Student: I have an antibody Fv, VH plus VL, and its target, the anti-sigma F factor antagonist from Eubacteriales. Residues are numbered straight along each chain.
Target sequence: MDISFDVIGKNMIITMEKELDHHNAEIVRNAADKYIYTNKITNIIFDFKKTIFMDSSGIGVILGRYKMVSTLGGKISVVNVRPEVERILLLSGLYKLIKKYESLEEALENENV
Starting Fv: VH: QVQLVQSGAELKKPGSSVKVSCKASGYVHKFYSFNWVKQAPGQGLEWIGRIYHKLGYIHYNQDFKDKATLTVDKSTNTAYMELSSLRSEDTAVYYCARRYLGTDEDWGQGTLVTVSS VL: DIQMTQSPSTLSASVGDRVTITCKASENIFSNLSWYQQKPGKAPKLLIYGASKLQTGVPSRFSGSGSGTDFTLTISSLQPDDFATYYCGQYFGNALTFGQGTKVEVK

A model of the two together, with the target as the first chain:
Amino acid sequence: MDISFDVIGKNMIITMEKELDHHNAEIVRNAADKYIYTNKITNIIFDFKKTIFMDSSGIGVILGRYKMVSTLGGKISVVNVRPEVERILLLSGLYKLIKKYESLEEALENENV
Amino acid sequence: QVQLVQSGAELKKPGSSVKVSCKASGYVHKFYSFNWVKQAPGQGLEWIGRIYHKLGYIHYNQDFKDKATLTVDKSTNTAYMELSSLRSEDTAVYYCARRYLGTDEDWGQGTLVTVSS
Amino acid sequence: DIQMTQSPSTLSASVGDRVTITCKASENIFSNLSWYQQKPGKAPKLLIYGASKLQTGVPSRFSGSGSGTDFTLTISSLQPDDFATYYCGQYFGNALTFGQGTKVEVK
């Protein structure tokens, strides 16, 4: 599995693989939750630069993490969203809850706003 | 290209303190962290802590939280590590390393700190 | 805390040999693992990050594999420049934790 987790300040950056779906959703959920708990993370940035597919399980991972970090006053952001994933995020209504940025650096800049 | 240049070797007496500097000679992206690593003679690598250059966050290895103090001078792109209450087991080479995610890493040349009575 | 165990501690090899070094994490660290090379009197040098991604400027004879808890650094054909000590380092938590090192020396 080529998913990676990085921390900058209170931001966790999850670099996803080619898919975020029912095959890997539970693994991502469990790892993110453990990382939040052990590192006092308040913001999550999903980096979708490699991601070309997402299903309802993936939407659920994002929504669940949104609910969790919101209780901590934190935010969820997505970056490097490719057209295939953009369509799914738009149709899901998630952009009402999360923010999209064009780059990781842009998302990180806004952690202080 | 960033080069990290550390201050020179230090010979110290037990009970004193030392401040090691690590200066970046080029542009430092504000999301880079400076990490400090101890290597005692003939031993492996031990992480001391990390400080983000412009964000101000600091994270210490619990084993060093009462030994090391990390600071940064943003105007000079210089990170500092101060070791207090020096003892003989603090004798080591101390490295600074710059890190941005897992994609780039630059290391300073190391600073030998010798603590002897 | 996550413990990193390298094996072997010391490895004797000749130029041209295939060298394999292993690193085991005490818990799942996914792909959050780096490999470093260190020569006497020099700073460590990053070889591999993300378990398998080759750092810029590192020769292609170096490769990393594994995920989760078991990781391998491979040197496909050892060169004279490769006699050194190698460390794995995990960065899944907010801390960096290094293995104890593997010294690759002349047979």
């Amino acid at each position: 599995m080529d998913i990676s987790f990085d921390v900058i300040g209170k931001n966790m950056i999850i670099t996803m693989e080619k898919e975020l779906d029912h095959h890997n959703a539970e693994i991502v959920r469990n790892a993110a939750d453990k990382y939040i708990y052990t590192n006092k993370i308040t913001n999550i940035i999903f980096d979708f630069k490699k991601t070309i597919f997402m299903d309802s399980s993936g939407i659920g991972v994002i929504l669940g993490r949104y609910k969790m970090v919101s209780t901590l006053g934190g935010k969820i952001s997505v970056v490097n969203v490719r057209p295939e994933v953009e369509r799914i995020l738009l149709l899901s209504g998630l952009y009402k809850l999360i923010k999209k940025y064009e780059s990781l650096e842009e998302a990180l800049e806004n952690e202080n706003v | 290209q960033v080069q990290l240049v550390q201050s020179g070797a230090e010979l110290k007496k037990p009970g004193s303190s030392v401040k090691v500097s690590c200066k970046a000679s080029g542009y430092v992206h504000k999301f880079y962290s400076f990490n400090w690593v101890k290597q005692a003679p003939g031993q492996g690598l031990e992480w001391i802590g990390r400080i983000y250059h412009k964000l101000g966050y600091i994270h210490y290895n619990q084993d060093f939280k009462d030994k090391a103090t990390l600071t940064v001078d943003k105007s000079t792109n210089t990170a500092y590590m101060e070791l207090s209450s020096l003892r003989s087991e603090d004798t080591a080479v101390y490295y600074c390393a710059r890190r941005y995610l897992g994609t780039d890493e630059d290391w300073g040349q190391g600073t030998l700190v010798t603590v002897s009575s | 805390d996550i413990q990193m165990t390298q094996s072997p501690s010391t490895l004797s090899a000749s130029v041209g040999d295939r060298v394999t070094i292993t690193c085991k994490a005490s818990e799942n660290i996914f792909s959050n693992l780096s490999w470093y090379q260190q020569k006497p009197g020099k700073a460590p040098k990053l070889l591999i990050y993300g378990a398998s991604k080759l750092q810029t400027g590192v020769p292609s004879r170096f490769s990393g594999s594994g995920s989760g808890t078991d990781f391998t650094l491979t040197i496909s054909s050892l060169q004279p420049d490769d006699f050194a000590t190698y460390y794995c380092g995990q960065y899944f938590g907010n801390a960096l934790t290094f293995g104890q090192g593997t010294k690759v020396e002349v047979k």
How does this starting design sit on the target?

Tutor: In the model, it covers the target's first strand, roughly S4 to I8, and the helices on either side. VH leans toward the last helix: K30 pairs its charge with the target's E109, F31 lies against I8, L108 and E109, and Y100 hydrogen-bonds to E105. Nearby, Y52 hydrogen-bonds to the backbone of V7, Y57 rests on G9 and K10, and L101 touches D6 and I8. VL takes the other side: F30 reaches M1, F5, I27 and A31, N32 hydrogen-bonds to the backbone of F5, E27 pairs with K34, and F92 sits on F5 and Y35.

Student: How firmly can I take what you say about binding?

Tutor: As prediction only: the structures and the outcomes are both computed, and no experiment has tested them. Each candidate is compared with the parent, meaning the best design so far.

Student: Should I expect VL G93->L to boost binding? It sits in CDR-L3.

Tutor: Yes, a boost is predicted, and this candidate becomes the parent. G93 only grazes the target's Y35 and N39. L93 packs against F5, V7 and Y35, and its backbone pairs with that of F5. VL N32 also gains a hydrogen bond to D6, while VL N94 gives up its backbone bond to N39. A likely reason is that leucine offers a nonpolar side chain to a largely nonpolar patch, where glycine has none to offer.

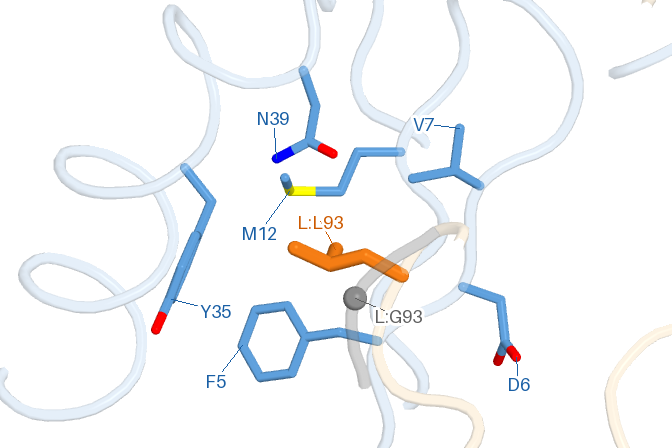
VL G93->L, with the old side chain in gray, the new one in orange and the target's F5, D6, V7, M12, Y35 and N39 in blue; the old binder is laid onto the new pose. Only one of the repeated predictions is pictured each time, with dashes for its possible hydrogen bonds; the text follows the consensus of the predictions, so the two can differ.

Student: Quick sanity check on VL N32->K, in CDR-L1: gain, loss, or wash?

Tutor: Loss, by the prediction, so the parent stays. N32 packs on the target's S4 and F5 and hydrogen-bonds to D6 and to the backbone of F5. K32 forms a salt bridge with D6 and a hydrogen bond to S4, but the F5 contacts go. Next door, VL S31 drops its hydrogen bonds to M1 and I3. Opposite charges do meet here, yet that probably doesn't repay what the small, neutral asparagine was doing.

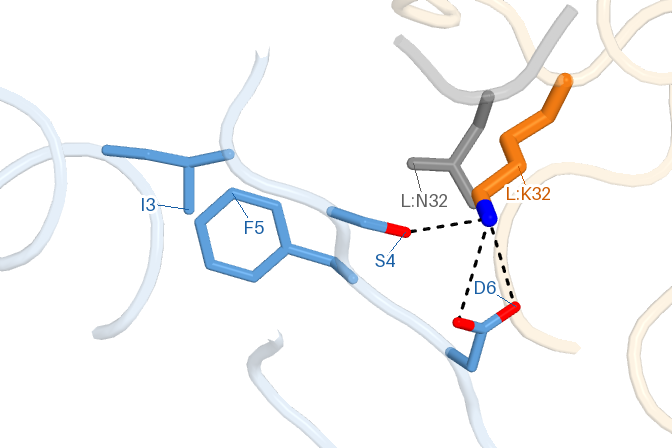
VL N32->K beside the target's I3, S4, F5 and D6.

Student: Characterise the effect of VL L93->K/VL N94->K on binding to the target.

Tutor: Strongly unfavourable: binding is expected to suffer badly, and the parent is kept. L93 covers F5, V7 and Y35 of the target; K93 keeps none of that packing and has only a backbone hydrogen bond to Y35. K94 does touch V7 and N39 and hydrogen-bonds to the backbone of N39. Further off, VH Y100 loses E105 and VL N32 loses D6. A charged lysine is probably a poor replacement for leucine on a nonpolar patch, though the pair can't tell us how much each mutation costs.

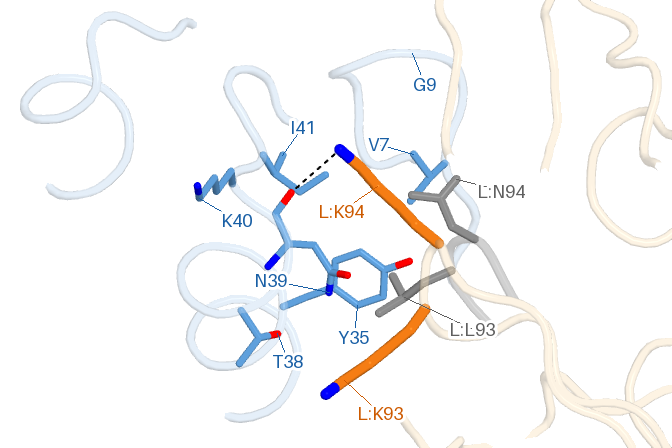
VL L93->K and VL N94->K beside the target's V7, G9, Y35, T38, N39, K40 and I41.

Student: Say whether VH L101->Y/VL F30->L hurts or helps the binder's binding to the target. One is in CDR-H3, the other in CDR-L1.

Tutor: It hurts, and by a wide margin in the prediction, so the parent is unchanged. Y101 actually reaches more of the target than L101, which rests on D6: it touches D6, I8, I13 and L104 and hydrogen-bonds to T15 and D47. L30, however, keeps only F5, where F30 also covers I3, I27 and A31. The smaller leucine may fill that pocket less well, but with both mutations made together, the blame can't be divided.

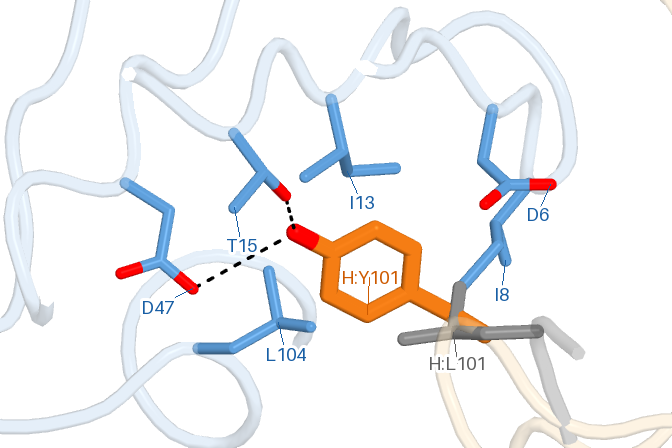
VH L101->Y beside the target's D6, I8, I13, T15, D47 and L104.

Student: Should I expect VH Y52->R to boost binding? That's CDR-H2.

Tutor: No, expect essentially no change from the model, and the parent carries on. Y52 hydrogen-bonds to the backbone of the target's V7 and packs on I8, and R52 does exactly the same. Both side chains are long and able to hydrogen-bond, which probably explains why one can stand in for the other.

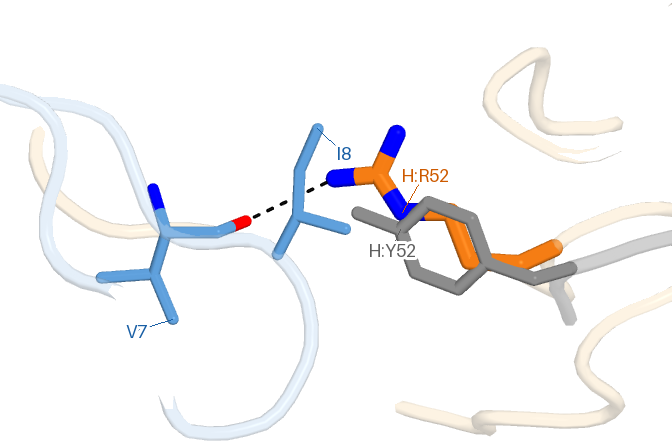
VH Y52->R beside the target's V7 and I8.

Student: Quick sanity check on VH K30->H, in CDR-H1: gain, loss, or wash?

Tutor: Loss, and a large one as predicted; the parent stays. K30 holds a salt bridge with the target's E109, while H30 scarcely meets that residue. VL S31, S67 and L93 also lose hydrogen bonds on the far side of the interface. The probable reason is charge: lysine is reliably positive, whereas histidine is mostly neutral at ordinary pH.

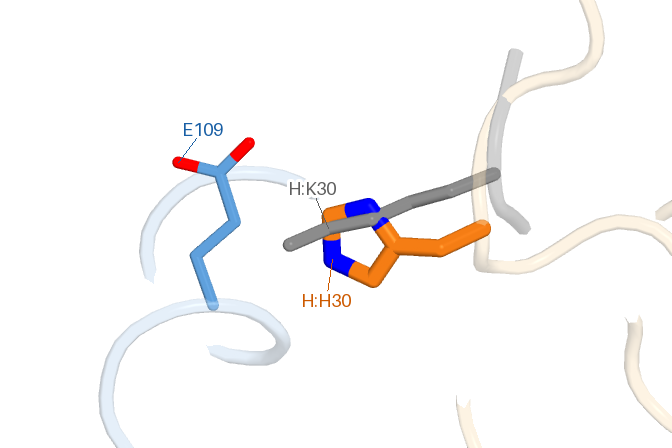
VH K30->H beside the target's E109.

Student: Characterise the effect of VH F31->Y/VH L55->F on binding to the target.

Tutor: Unfavourable: binding is predicted to weaken, so this candidate isn't carried forward. Y31 still packs on the target's I8 and L108 and now hydrogen-bonds to E109, both side chain and backbone. F55 settles on G9 and N112, where L55 hardly met I8. Against that, VH Y57 leaves G9, VL N32 loses D6, and VL L93 loses its backbone pairing with F5. Those losses may outweigh the local gains, but the contacts don't show which mutation is responsible.

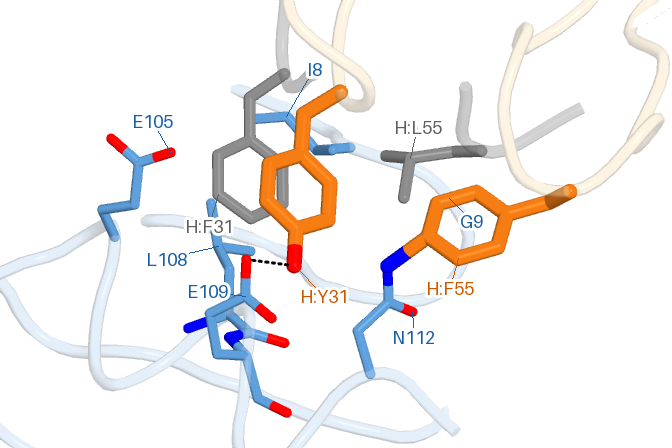
VH F31->Y and VH L55->F beside the target's I8, G9, E105, L108, E109 and N112.

Student: Say whether VH Y100->L hurts or helps the binder's binding to the target.

Tutor: It hurts, severely by the prediction, and the parent stands. Y100, in CDR-H3, packs on the target's E105 and hydrogen-bonds to it. L100 finds no lasting contact at all, and VH F31 comes away from E109. Leucine's side chain can't form hydrogen bonds, so it is probably the wrong partner for a charged glutamate.

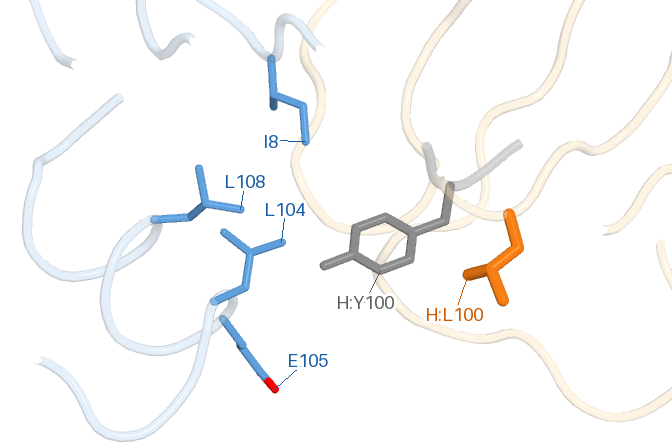
VH Y100->L beside the target's I8, L104, E105 and L108.

Student: Should I expect the same VH mutation with a VL partner, VH Y100->L/VL N94->E, to boost binding?

Tutor: No, expect a steep decline in predicted binding; the parent remains. L100 again has no steady contact with the target, and the bond to E105 is gone. E94 rests on V7, just as N94 does. Since Y100->L alone is already predicted to be very costly, it probably accounts for much of this result. The pair leaves E94's own effect unknown.

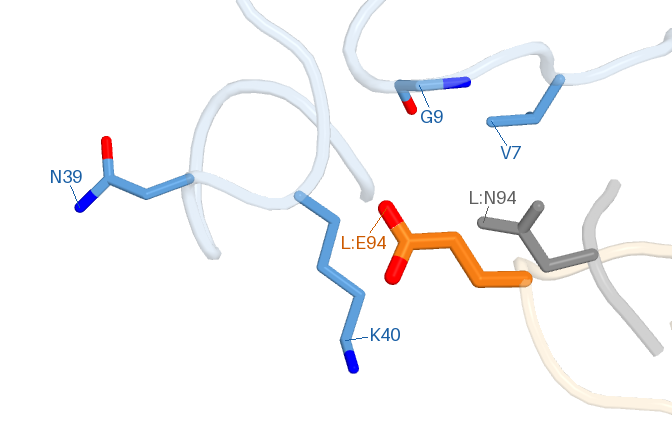
VL N94->E beside the target's V7, G9, N39 and K40.

Student: Quick sanity check on VL F92->M, in CDR-L3: gain, loss, or wash?

Tutor: Loss, in the model's estimate, and the parent is retained. F92 packs on the target's F5 and Y35; M92 keeps only Y35. Its neighbour L93 also loses F5, both the packing and the backbone pairing, and N32 loses D6. The damage may lie mostly in those neighbouring contacts, though the contacts alone can't prove it.

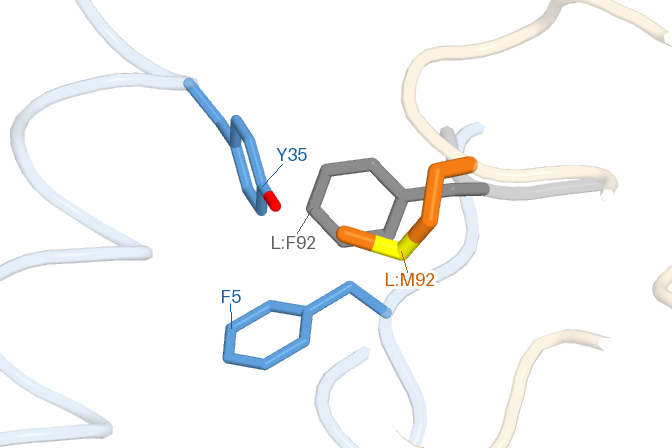
VL F92->M beside the target's F5 and Y35.

Student: Characterise the effect of VH F31->L on binding to the target.

Tutor: Unfavourable: binding is expected to suffer, so the parent doesn't change. F31 packs on the target's I8, L108 and E109, whereas L31 shifts to L104 and E105. VH Y52 loses the backbone of V7, and Y100 loses E105. Leucine is nonpolar too, so greasiness alone doesn't seem to be enough; the larger aromatic ring probably suits this spot better.

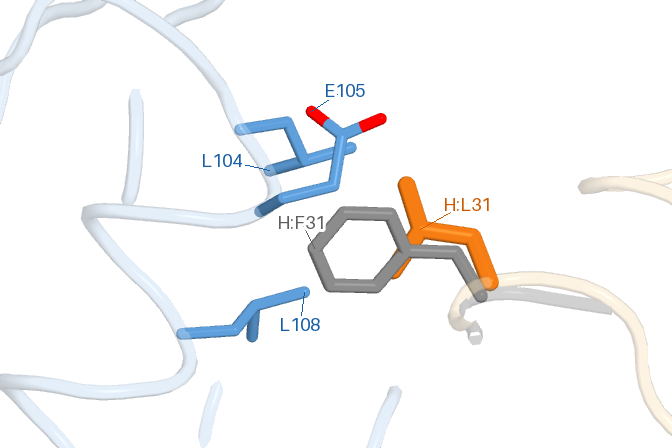
VH F31->L beside the target's L104, E105 and L108, with the old binder laid onto the new pose.

Student: Say whether VL G50->D, in CDR-L2, hurts or helps the binder's binding to the target.

Tutor: It hurts, according to the prediction, and the parent is kept. G50 only brushes the target's D2, and D50 has no steady contact. The visible losses are elsewhere: L93 comes off F5 and N32 lets go of D6. A new negative charge in the neighbourhood of D2 might be unwelcome, but the contacts don't settle the cause.

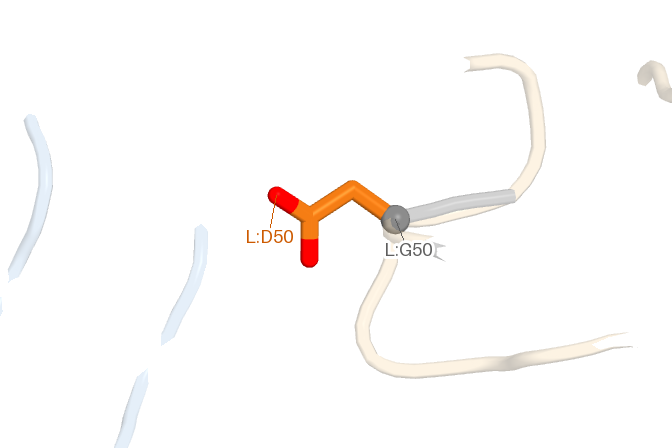
VL G50->D, with no target residue close enough to be drawn.

Student: Should I expect VH Y57->T to boost binding? That's CDR-H2 again.

Tutor: No, expect a decline in modelled binding; the parent stays. Y57 lies against the target's G9 and V113, and T57 keeps only G9. Threonine is much smaller than tyrosine, so it probably covers too little of the surface here.

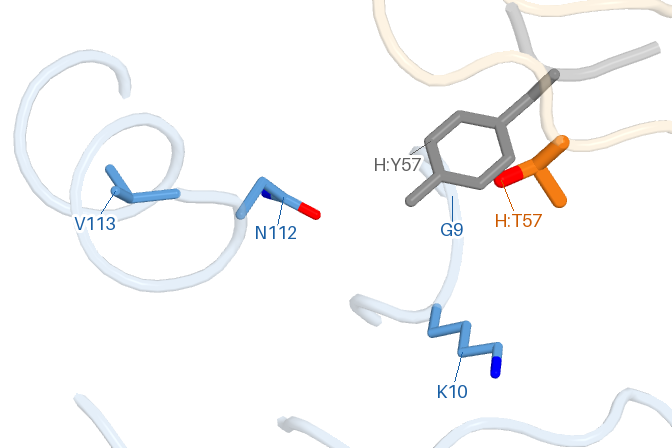
VH Y57->T beside the target's G9, K10, N112 and V113.

Student: Quick sanity check on VH Y57->M/VH L101->Y: gain, loss, or wash?

Tutor: Loss, and a heavy one by prediction, so the parent holds. M57 trades the target's V113 for K10 while staying on G9. Y101 touches D6, I13 and L104 and hydrogen-bonds to T15 and D47. Meanwhile VH Y100 loses E105, VL N32 loses D6, and VL L93 loses its pairing with F5. Perhaps Y101's new contacts come at the expense of those others, but this pair can't separate its effect from M57's.

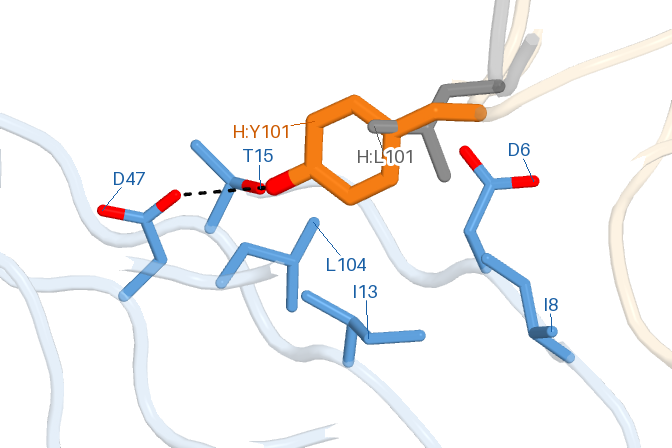
VH L101->Y beside the target's D6, I8, I13, T15, D47 and L104.

Student: Characterise the effect of VH K30->H/VL F92->Y on binding to the target.

Tutor: Strongly unfavourable: binding is predicted to drop sharply, and the parent is unchanged. K30 pairs with the target's E109, and F92 packs on F5 and Y35. For H30 and Y92 the model is too unsure of the placement to say what they touch. K30->H is predicted to be very costly by itself, so losing the positive charge is a likely contributor. What Y92 does remains open.

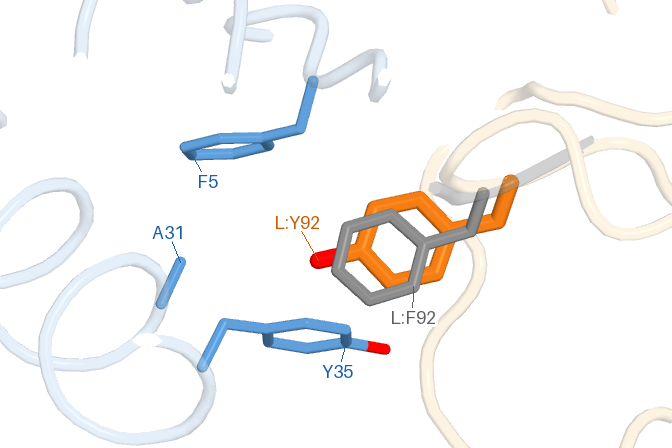
VL F92->Y beside the target's F5, A31 and Y35.

Student: Say whether VH Y52->D hurts or helps the binder's binding to the target.

Tutor: It helps, with a large predicted improvement, and this candidate is the new parent. Y52 bonds to the backbone of the target's V7 and packs on I8; D52 instead hydrogen-bonds to the backbone of G9. Around it, VH R50 takes up the bond to V7's backbone, L55 packs on I8, and Y57 reaches K10. The smaller aspartate may leave its neighbours room to make those contacts.

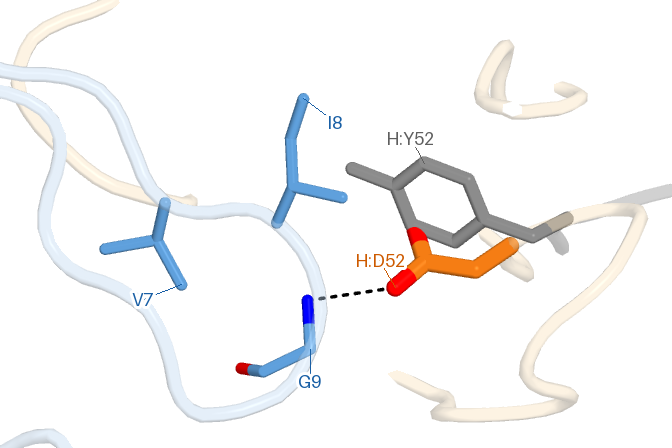
VH Y52->D beside the target's V7, I8 and G9.

Student: Should I expect VL L33->F/VL F92->V to boost binding?

Tutor: Yes, a boost is likely by the prediction, and this candidate becomes the parent. Residue 33, in CDR-L1, has no steady contact with the target before or after. V92 keeps Y35 but not F5. Nearby, L93 adds N39, N94 hydrogen-bonds to the backbone of V7, and S31 bonds to D2. On the other side of the ledger, VH R50 loses V7, VL E27 loses Y35, and VL K53 loses a salt bridge with D2. L93 keeps its hold on F5 here, which it doesn't with M92, and that may matter. Neither mutation can be credited alone.

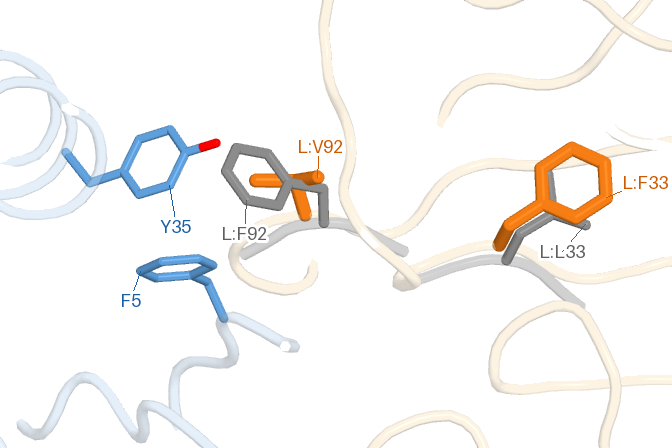
VL L33->F and VL F92->V beside the target's F5 and Y35.

Student: Quick sanity check on VL N94->D: gain, loss, or wash?

Tutor: Wash, as far as the prediction can tell, so the parent stays. N94 hydrogen-bonds to the backbone of the target's V7. D94 loses that bond and puts its negative charge near D6, also negative, and VH H29 loses E105. I'd have expected those changes to cost something, and the contacts don't explain why they don't.

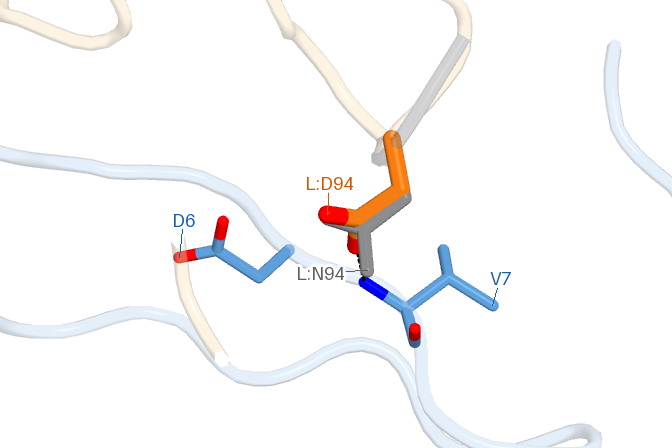
VL N94->D beside the target's D6 and V7.

Student: So which design is the overall best, and what separates it from the start?

Tutor: The overall best is the parent from VL L33->F/VL F92->V. It differs from the starting design by VH Y52->D and VL G93->L, L33->F and F92->V, and its binding is predicted to be far better.
Final Fv: VH: QVQLVQSGAELKKPGSSVKVSCKASGYVHKFYSFNWVKQAPGQGLEWIGRIDHKLGYIHYNQDFKDKATLTVDKSTNTAYMELSSLRSEDTAVYYCARRYLGTDEDWGQGTLVTVSS VL: DIQMTQSPSTLSASVGDRVTITCKASENIFSNFSWYQQKPGKAPKLLIYGASKLQTGVPSRFSGSGSGTDFTLTISSLQPDDFATYYCGQYVLNALTFGQGTKVEVK

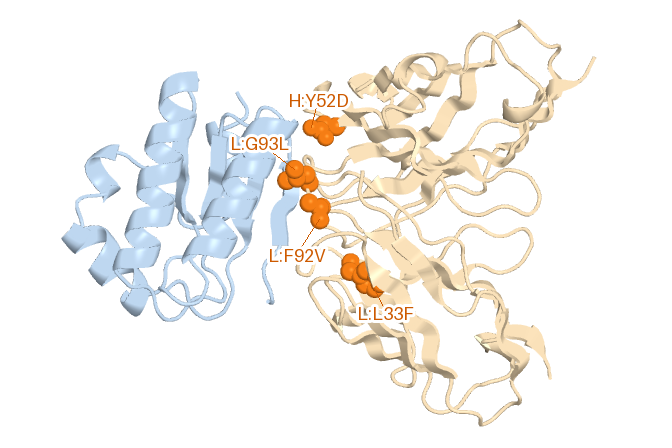
The whole final complex, with the target in pale blue, the binder in pale orange and the side chains that differ from the start as orange spheres.

Student: What does this target want from a binder, then?

Tutor: On the VH side, the predictions favor a firmly positive residue at 30 to meet the target's E109, and a tyrosine at 100 to pack on and hydrogen-bond to E105. Position 31 favors phenylalanine: leucine is predicted to be worse, and so is tyrosine, though that was only tried alongside L55->F. At 52, a short, hydrogen-bonding aspartate does best beside G9, with tyrosine and arginine about equal behind it. Tyrosine at 57 beats threonine, and keeping leucine at 101 looks prudent, since tyrosine there appears only in pairs that do badly.

Student: And on the VL side?

Tutor: Leucine at 93 is the clearest preference, a nonpolar side chain against F5, V7 and Y35. Asparagine at 32 serves F5's backbone and D6 better than lysine does. F30 fills a nonpolar pocket and is best left alone, though its leucine swap was never isolated. Position 92 is subtler: valine works together with F33, methionine alone does not, and tyrosine is unresolved. Position 94 tolerates asparagine or aspartate.

Student: What should I avoid?

Tutor: The predictions advise against giving up the charge at VH 30 or the hydroxyl at VH 100, shrinking VH 57, or adding an acid at VL 50. They also caution against lysine at VL 93, with the doubt that it was tried only beside K94. And a new contact isn't a gain in itself: several candidates pick up hydrogen bonds or a salt bridge locally and are still predicted to bind worse, often while contacts elsewhere are lost.